# Substitutions in an antibody Fv against YesS

The target is the HTH-type transcriptional regulator YesS from Trichococcus: MELARTFEEETKGQQLHQNQVVTEALAIIEKDYRTLSLEMLAQQLGFNKNYLGNLIKKETGDTFKQLLQRQRMLHAHHLLLYSNYSMEEISEEIGYLDTSYFFRSFKKTHGKTPGQIREEALHRDL

The starting Fv, with its heavy chain (HC) and light chain (LC) each numbered sequentially, is: VH: QVQLVQSGAEVKKPGASVKVSCKASGYTFTDFPINWVRQAPGQGLEWMGEINPWTGDTYYDEKFQGRVTMTRDTSISTAYMELSRLRSDDTAVYYCARGEIEIRQPDVYWGQGTTVTVSS VL: DIQMTQSPSFLSASVGDRVTITCRASQSIYSSLAWYQQKPEKAPKRLIYKASTLASGVPSRFSGSGSGTEFTLTISSLQPEDFATYYCQQTYFLPYTFGQGTKLEIK

Predicted starting complex, target first:
Amino acid sequence: MELARTFEEETKGQQLHQNQVVTEALAIIEKDYRTLSLEMLAQQLGFNKNYLGNLIKKETGDTFKQLLQRQRMLHAHHLLLYSNYSMEEISEEIGYLDTSYFFRSFKKTHGKTPGQIREEALHRDL
Amino acid sequence: QVQLVQSGAEVKKPGASVKVSCKASGYTFTDFPINWVRQAPGQGLEWMGEINPWTGDTYYDEKFQGRVTMTRDTSISTAYMELSRLRSDDTAVYYCARGEIEIRQPDVYWGQGTTVTVSS
Amino acid sequence: DIQMTQSPSFLSASVGDRVTITCRASQSIYSSLAWYQQKPEKAPKRLIYKASTLASGVPSRFSGSGSGTEFTLTISSLQPEDFATYYCQQTYFLPYTFGQGTKLEIK
């Protein structure tokens, strides 16, 4: 009885710690998405890169690369709606050198090209 | 250090196929596209296509559409380019190159090239 | 496809000369242009990206300029090791086409 309770408490404690690590990782991704790598994130949190990558996937259902790309695409969408940045300026602001890759990734994420989103926003203002 | 090592030279007859390999090391293979570029003797660089190793998605120049297939094996960090129905004007050096995507890692890297000779 | 046209196709110059090579795109590519140097039997080496940014380890005598459809590569003081063929490449829209090349020979 007491041994089973102690094991259950240790297991719950380990899970809570893992959730806190992932929550911290997600906050860093949200802040530093422009230039962050999994290696940098792991070093900042004090973990092995592969361990952290597996933990993120386990707890969120998404890889580090998927989460990073999601954050970049969210910021790009905001810049399309609320700035006069060119497509090339948006690409650089979210961490891409390859503007063509930005277009393709944005379309895959949002279902429309960056130009289509900006044009629709302008049309709605009329 | 980033390195792209290609398979060795090939001699083929017209109508055959060739498959060139490009083994990557020193970086996370799935983070960067692999481009294929060829150069006929005494001629300029000709972009053939790219593969995204993460998704397997490809884009081919229309000149090669229907004859080229680009694939990868992520377990051994290797990209492949196969060109079918070879003809004499496919004689060239074939390069793989790691494309740039991100500001943090702006550098490009090229394989050493693979000479493919197509002759009767 | 975006066509890239280089001029001149062939250039002969002396050590110490200032050399300019131009590249024209068939439509705007903004600043998405790279310059490559290729020596015989070697893979190409990137000199410039984003039209004007010098790649790591490239001598400061190389510079790039331009945007939109007109671009230049400048070598401010030609050195013997600069004998090569130079290519521009657009990276704005697939396929990522190359210019036809400029062969630079040193007198």
């Amino acid at each position: 009885m007491e041994l089973a309770r102690t094991f259950e408490e240790e297991t719950k404690g380990q899970q809570l710690h893992q959730n806190q690590v992932v929550t911290e990782a997600l906050a860093i991704i949200e802040k530093d998405y422009r230039t962050l790598s999994l290696e940098m994130l792991a070093q900042q949190l004090g973990f092995n890169k592969n361990y952290l990558g597996n933990l993120i996937k386990k707890e969120t259902g998404d890889t580090f690369k998927q989460l990073l790309q999601r954050q970049r695409m969210l910021h790009a969408h905001h810049l399309l709606l609320y700035s006069n940045y060119s497509m090339e300026e948006i690409s650089e602001e979210i961490g891409y050198l390859d503007t063509s890759y930005f277009f393709r990734s944005f379309k895959k994420t949002h279902g429309k090209t960056p130009g289509q989103i900006r044009e629709e926003a302008l049309h709605r203002d009329l | 250090q980033v390195q792209l090592v290609q398979s060795g030279a090939e001699v083929k007859k017209p109508g055959a196929s060739v498959k060139v390999s490009c083994k990557a090391s020193g970086y996370t293979f799935t983070d960067f596209p692999i481009n294929w570029v060829r150069q006929a003797p005494g001629q300029g660089l000709e972009w053939m296509g790219e593969i995204n190793p993460w998704t397997g998605d490809t884009y081919y120049d229309e000149k090669f559409q229907g004859r080229v297939t680009m694939t990868r094996d992520t377990s051994i960090s290797t990209a492949y380019m196969e060109l079918s129905r070879l003809r004499s004007d496919d004689t060239a050096v074939y390069y793989c190159a790691r494309g740039e995507i991100e500001i943090r890692q702006p550098d490009v890297y090229w394989g050493q090239g693979t000479t493919v000779t197509v002759s009767s | 496809d975006i066509q890239m046209t280089q001029s001149p196709s062939f250039l002969s110059a002396s050590v110490g000369d200032r050399v300019t090579i131009t590249c024209r795109a068939s439509q705007s590519i903004y600043s998405s242009l790279a310059w490559y140097q290729q020596k015989p039997e070697k893979a190409p080496k990137r000199l410039i990206y984003k039209a004007s940014t010098l790649a790591s380890g490239v001598p400061s005598r190389f510079s790039g300029s331009g945007s939109g459809t007109e671009f230049t590569l400048t070598i401010s003081s030609l050195q013997p090791e600069d004998f090569a063929t130079y290519y521009c490449q657009q990276t704005y829209f697939l396929p990522y086409t190359f210019g036809q090349g400029t062969k630079l020979e040193i007198k």

All structures and binding effects described here are computed predictions, not measurements.

## Round 1: HC Pro106→Glu and LC Tyr30→Phe

The predicted affinity of the variant with HC Pro106→Glu and LC Tyr30→Phe comes out behind that of the starting design. Originally, HC Pro106 only grazes target Leu97, and LC Tyr30 only grazes target Glu88. The variant cannot be placed reliably on the target, and these faint contacts do not explain the loss.

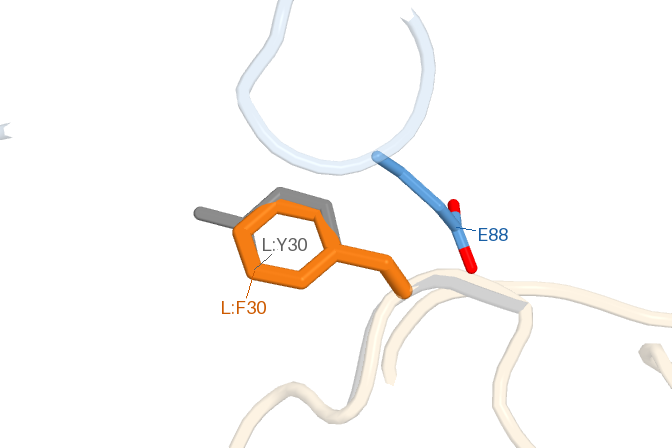
LC Tyr30→Phe is overlaid on the earlier pose near target Glu88, with the old side chain gray, the new one orange and the target blue. Each close-up shows one of several predicted models, with close polar atoms joined by dashes; the text follows the consensus of the predictions, so the two can differ.

## Round 2: HC Ile103→Val and HC Arg104→Lys

Given HC Ile103→Val and HC Arg104→Lys, predicted binding drops below that of the starting design. HC Ile103 rests against target Glu92, Gly95 and Leu97, while HC Arg104 hydrogen-bonds to the backbone of target Thr35. Shorter side chains may loosen this fit, but the new binding geometry is uncertain.

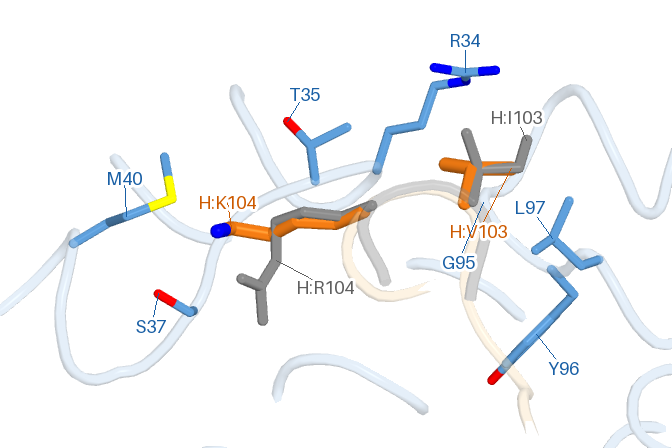
HC Ile103→Val and HC Arg104→Lys appear with target Thr35, Ser37, Gly95 and Leu97.

## Round 3: HC Asp57→Met

Upon HC Asp57→Met, the complex is predicted to form less readily, so the starting design stays. The aspartate lies at the edge of contact with target Lys108. No dependable model locates the methionine, but removing a negative charge near a lysine plausibly costs electrostatic attraction.

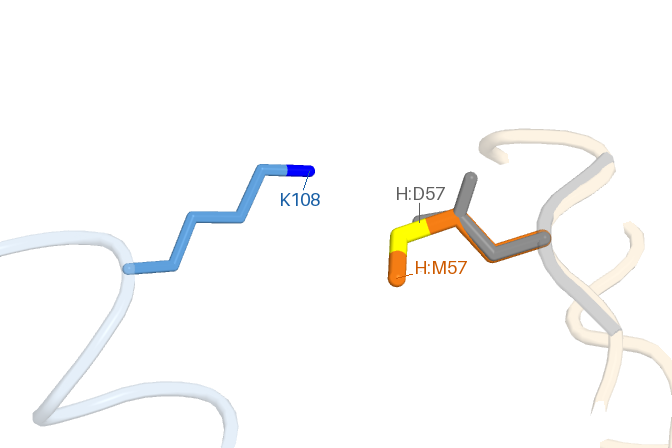
HC Asp57→Met is overlaid on the earlier pose beside target Lys108.

## Round 4: HC Arg104→Thr, LC Tyr30→Gly and LC Ser32→Gln

With HC Arg104→Thr, LC Tyr30→Gly and LC Ser32→Gln, computed affinity comes out ahead, making this the best design so far. The longer LC Gln32 still hydrogen-bonds to target Glu88 and now also bonds to and packs against target Thr99. LC Ser31 gains a hydrogen bond to target Glu88, which LC Gly30, like the tyrosine, merely brushes.

HC Thr104 still touches target Thr35 but lacks the arginine's bond to its backbone, and HC Thr30 loses its bond to target Lys65. The light-chain gains may outweigh these losses, although no substitution is tested alone.

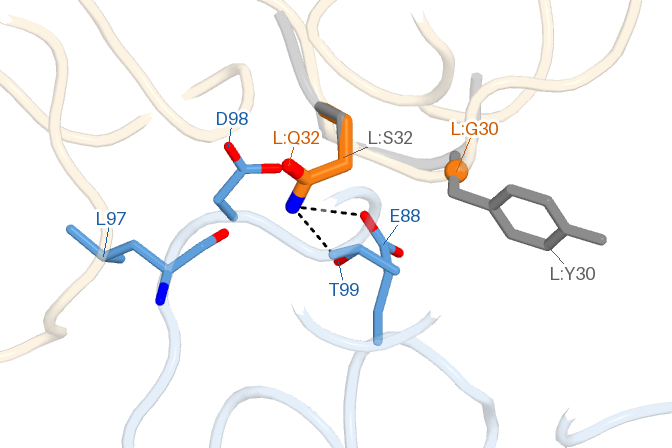
LC Ser32→Gln and LC Tyr30→Gly appear with target Glu88, Leu97, Asp98 and Thr99.

## Round 5: HC Asp31→Asn, LC Tyr49→Asp and LC Tyr92→Gly

Given HC Asp31→Asn, LC Tyr49→Asp and LC Tyr92→Gly, modelled binding drops sharply, and the round 4 design stays. In that design, HC Asp31 forms a salt bridge with target Lys65, LC Tyr49 covers target Leu97, and LC Tyr92 lies against target Thr99 and Phe103. The variant has no trustworthy placement, and losing the charge or either ring could be responsible.

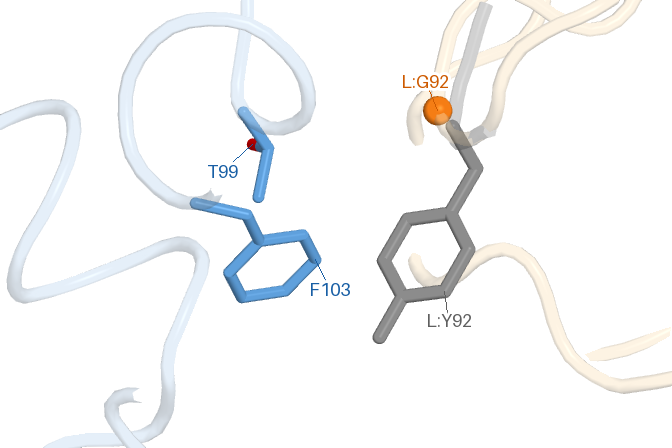
LC Tyr92→Gly is overlaid on the earlier pose beside target Thr99 and Phe103.

## Round 6: HC Glu102→Asp and LC Tyr92→Asp

Upon HC Glu102→Asp and LC Tyr92→Asp, the complex is expected to form less readily, and neither is kept. HC Asp102 preserves the salt bridge to target Arg72 and adds another to target Lys65. LC Asp92, however, gives up the tyrosine's packing against target Thr99 and Phe103, and LC Gln32 loses its bond to target Glu88. The light-chain change therefore seems the likelier cause.

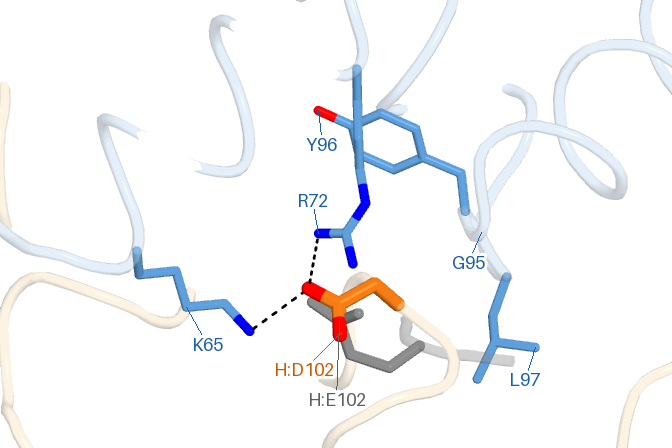
HC Glu102→Asp appears with target Lys65 and Arg72.

## Round 7: HC Asp57→Trp, HC Ile101→Met and HC Glu102→Val

The predicted affinity of the variant with HC Asp57→Trp, HC Ile101→Met and HC Glu102→Val comes out far behind the best design so far. HC Ile101 had nestled against target Tyr96 and Tyr101, its backbone bonded to that of target Leu97. The variant reshapes this side chain and removes the acids facing target Arg72 and Lys108. Without a reliable structure, these effects cannot be separated, and all are discarded.

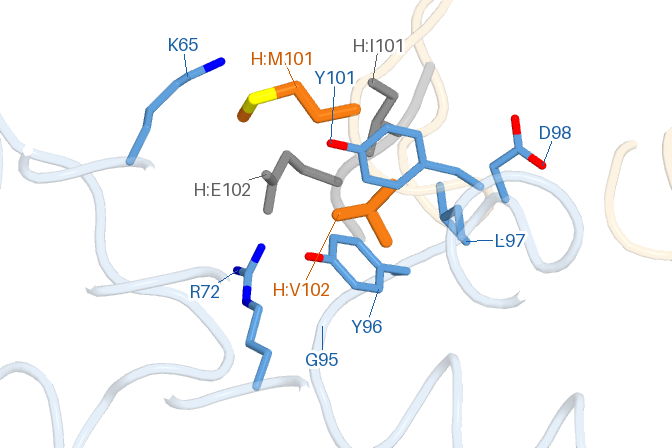
HC Ile101→Met and HC Glu102→Val are overlaid on the earlier pose near target Arg72, Tyr96, Leu97 and Tyr101.

## Round 8: HC Ile103→Arg, HC Thr104→Leu and LC Tyr96→Gly

Given HC Ile103→Arg, HC Thr104→Leu and LC Tyr96→Gly, predicted binding stays about level, and the round 4 design remains. HC Arg103 loses the isoleucine's packing but retains the backbone bond to target Gly95, and HC Leu104 still meets target Thr35. LC Gly96 gives up contact with target Asp98 and Ser100. New contacts elsewhere may compensate, including hydrogen bonds from HC Thr58 to target Arg104 and from LC Gln32 to the backbone of target Thr99.

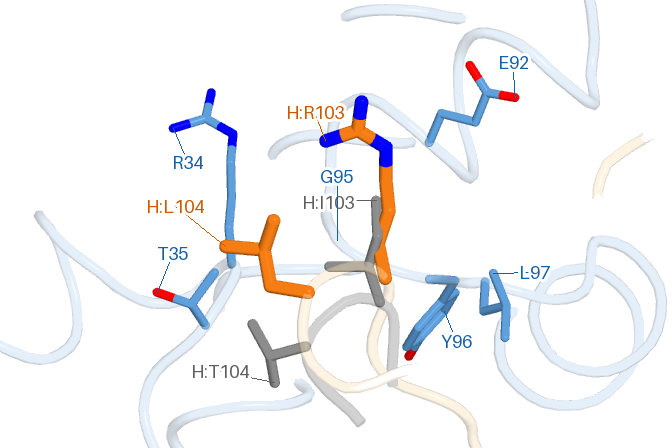
HC Ile103→Arg and HC Thr104→Leu appear with target Arg34, Thr35, Gly95 and Leu97.

## Round 9: HC Pro33→Leu

Upon HC Pro33→Leu, the complex is predicted to form more readily, and the substitution is carried forward. The proline in CDR-H1 makes no lasting contact, whereas leucine reaches target Tyr101. This substitution stands alone, so the gain belongs to it, probably through burial of nonpolar surface against the ring.

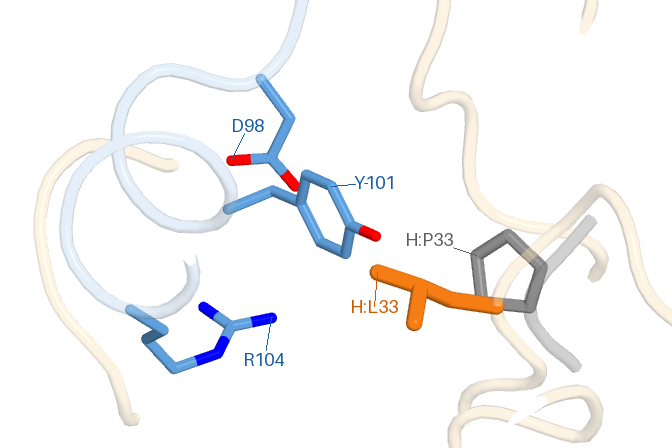
HC Pro33→Leu appears with target Asp98, Tyr101 and Arg104.

## Round 10: HC Trp54→Asp and HC Glu100→Pro

With HC Trp54→Asp and HC Glu100→Pro, computed affinity comes out far ahead, giving a new best design so far. HC Asp54 trades the tryptophan's packing against target Lys65, Gln66 and Gln69 for a salt bridge with that lysine. HC Pro100 keeps the contact with target Leu97, removes a charge beside it and may stiffen CDR-H3. LC Gln32 also gains packing against target Asp98 and bonds to the backbone of target Leu97 and Thr99. Either substitution, or both, could supply the gain.

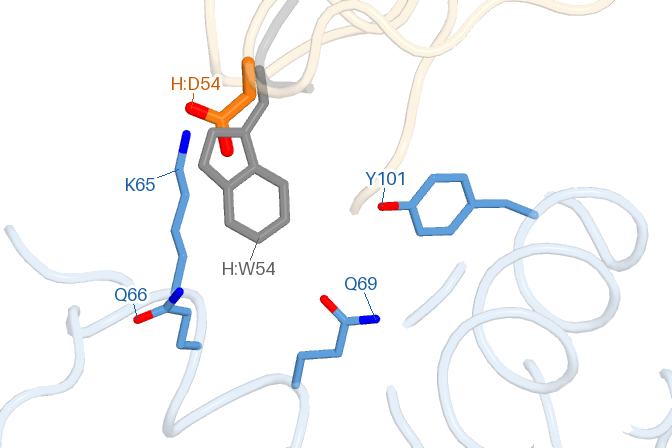
HC Trp54→Asp appears with target Lys65, Gln66 and Gln69.

## Round 11: HC Ile103→Tyr

Given HC Ile103→Tyr, modelled binding stays about level, so isoleucine is retained. The ring exchanges contact with target Glu92 for target Arg34 and Thr35, while keeping target Leu97 and the backbone bond to target Gly95. The exchange appears roughly neutral.

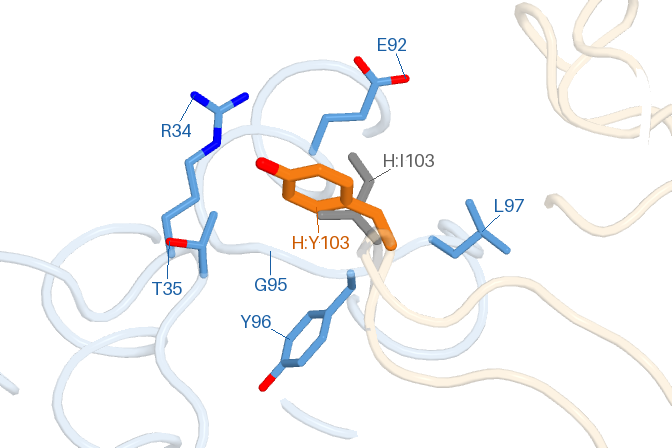
HC Ile103→Tyr appears with target Arg34, Thr35, Glu92, Gly95 and Leu97.

## Round 12: HC Glu50→Thr, LC Gln32→Thr and LC Tyr92→Thr

Upon HC Glu50→Thr, LC Gln32→Thr and LC Tyr92→Thr, the complex is expected to form far less readily, and none is kept. HC Thr50 loses the salt bridge with target Arg104. LC Thr32 only skims target Glu88, Leu97 and Thr99, to which glutamine had hydrogen-bonded. LC Thr92 loses both the packing against target Thr99 and Phe103 and a backbone bond to target Ser100. Threonine seems too short for these contacts, though each position's share of the loss is unknown.

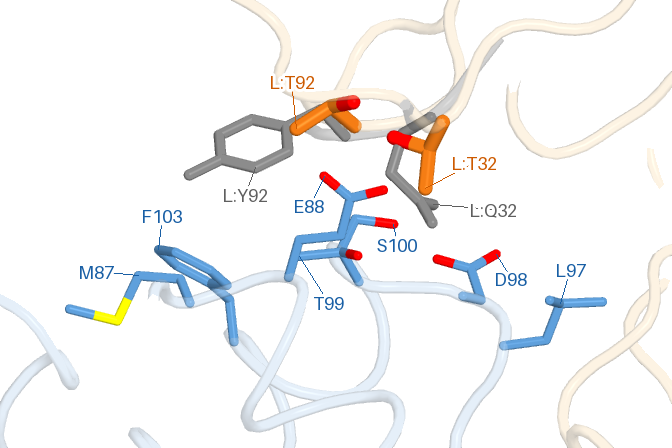
LC Gln32→Thr and LC Tyr92→Thr appear with target Glu88, Thr99, Ser100 and Phe103.

## Round 13: LC Gln32→Gly and LC Thr91→Asn

The predicted affinity of the variant with LC Gln32→Gly and LC Thr91→Asn comes out about even with the round 10 design, which stays. Glycine forfeits the glutamine's hydrogen bonds, while LC Asn91 still bonds to target Ser100 but no longer packs against target Asp98. Nearby contacts shift: LC Tyr92 reaches target Glu88, and LC Tyr96 swaps its bond to target Asp98 for one to target Arg104. The glutamine thus appears dispensable here, perhaps because its neighbours adjust.

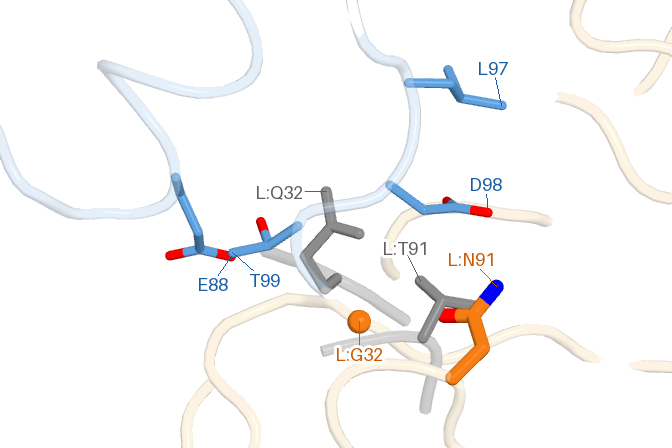
LC Gln32→Gly and LC Thr91→Asn appear with target Glu88, Leu97, Asp98 and Thr99.

## Round 14: LC Tyr49→Ile

Given LC Tyr49→Ile, computed binding stays about level, and tyrosine is retained. Both side chains lean on target Leu97 from this framework position, suggesting that nonpolar contact matters more than the ring or its hydroxyl.

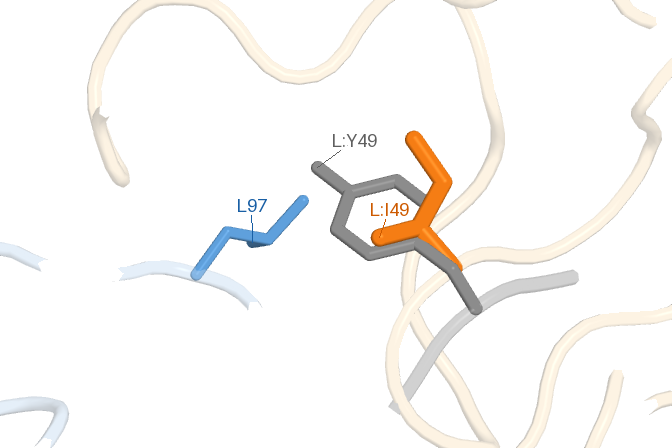
LC Tyr49→Ile appears beside target Leu97.

## Round 15: HC Leu33→Gly and HC Pro106→Arg

Upon HC Leu33→Gly and HC Pro106→Arg, the complex is predicted to form far less readily, and neither is kept. Glycine abandons target Tyr101, removing the contact gained in round 9. Arginine still touches target Leu97, as proline did, but brings a charge to a nonpolar spot. The salt bridge from HC Asp54 to target Lys65 also disappears, so several effects may contribute.

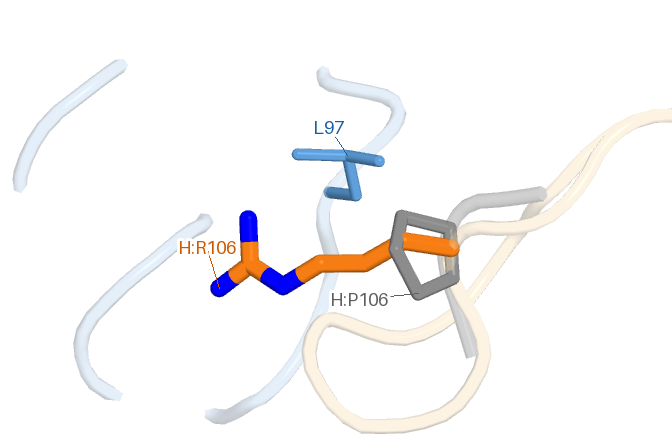
HC Pro106→Arg appears beside target Leu97.

## HC Pro33→Leu, Trp54→Asp, Glu100→Pro and Arg104→Thr with LC Tyr30→Gly and Ser32→Gln

The round 10 design is the best overall, with a confidently modelled interface and predicted binding far better than the start.

Its sequence is: VH: QVQLVQSGAEVKKPGASVKVSCKASGYTFTDFLINWVRQAPGQGLEWMGEINPDTGDTYYDEKFQGRVTMTRDTSISTAYMELSRLRSDDTAVYYCARGPIEITQPDVYWGQGTTVTVSS VL: DIQMTQSPSFLSASVGDRVTITCRASQSIGSQLAWYQQKPEKAPKRLIYKASTLASGVPSRFSGSGSGTEFTLTISSLQPEDFATYYCQQTYFLPYTFGQGTKLEIK

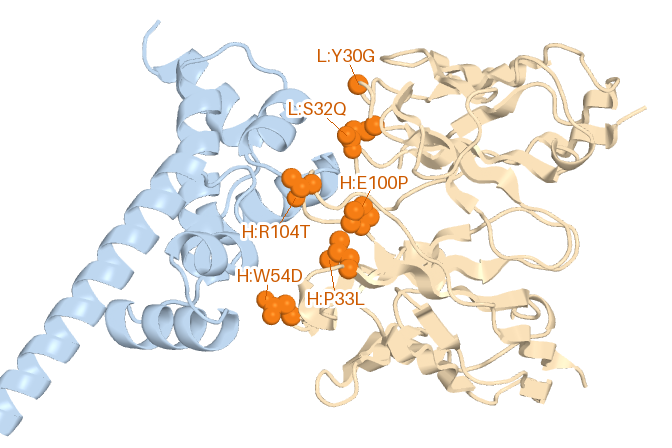
The final complex shows the target in pale blue and the binder in pale orange, with side chains that differ from the start as orange spheres.

## What YesS wants from a binder

The predictions favor nonpolar packing around target Leu97 and Tyr101. HC Pro100, HC Ile103, HC Pro106 and LC Tyr49 surround the leucine, while HC Leu33 and HC Ile101 meet the tyrosine. CDR-H3 also bonds backbone to backbone with target Gly95 and Leu97. Tyrosine serves about as well at HC 103, as does isoleucine at LC 49.

Around this core, they favor acids facing the target's basic residues: HC Asp31 and HC Asp54 at target Lys65, HC Glu102 at target Arg72, HC Glu50 at target Arg104, and HC Asp57 at target Lys108. They also appear to favor a large ring at LC 92 against target Thr99 and Phe103, although every replacement there comes with other substitutions.

The clearest single-position evidence supports leucine at HC 33 and aspartate at HC 57. More tentatively, the predictions argue against neutralizing those other acids, shrinking LC Tyr92, or placing a charge at HC 106 or LC 49 beside target Leu97.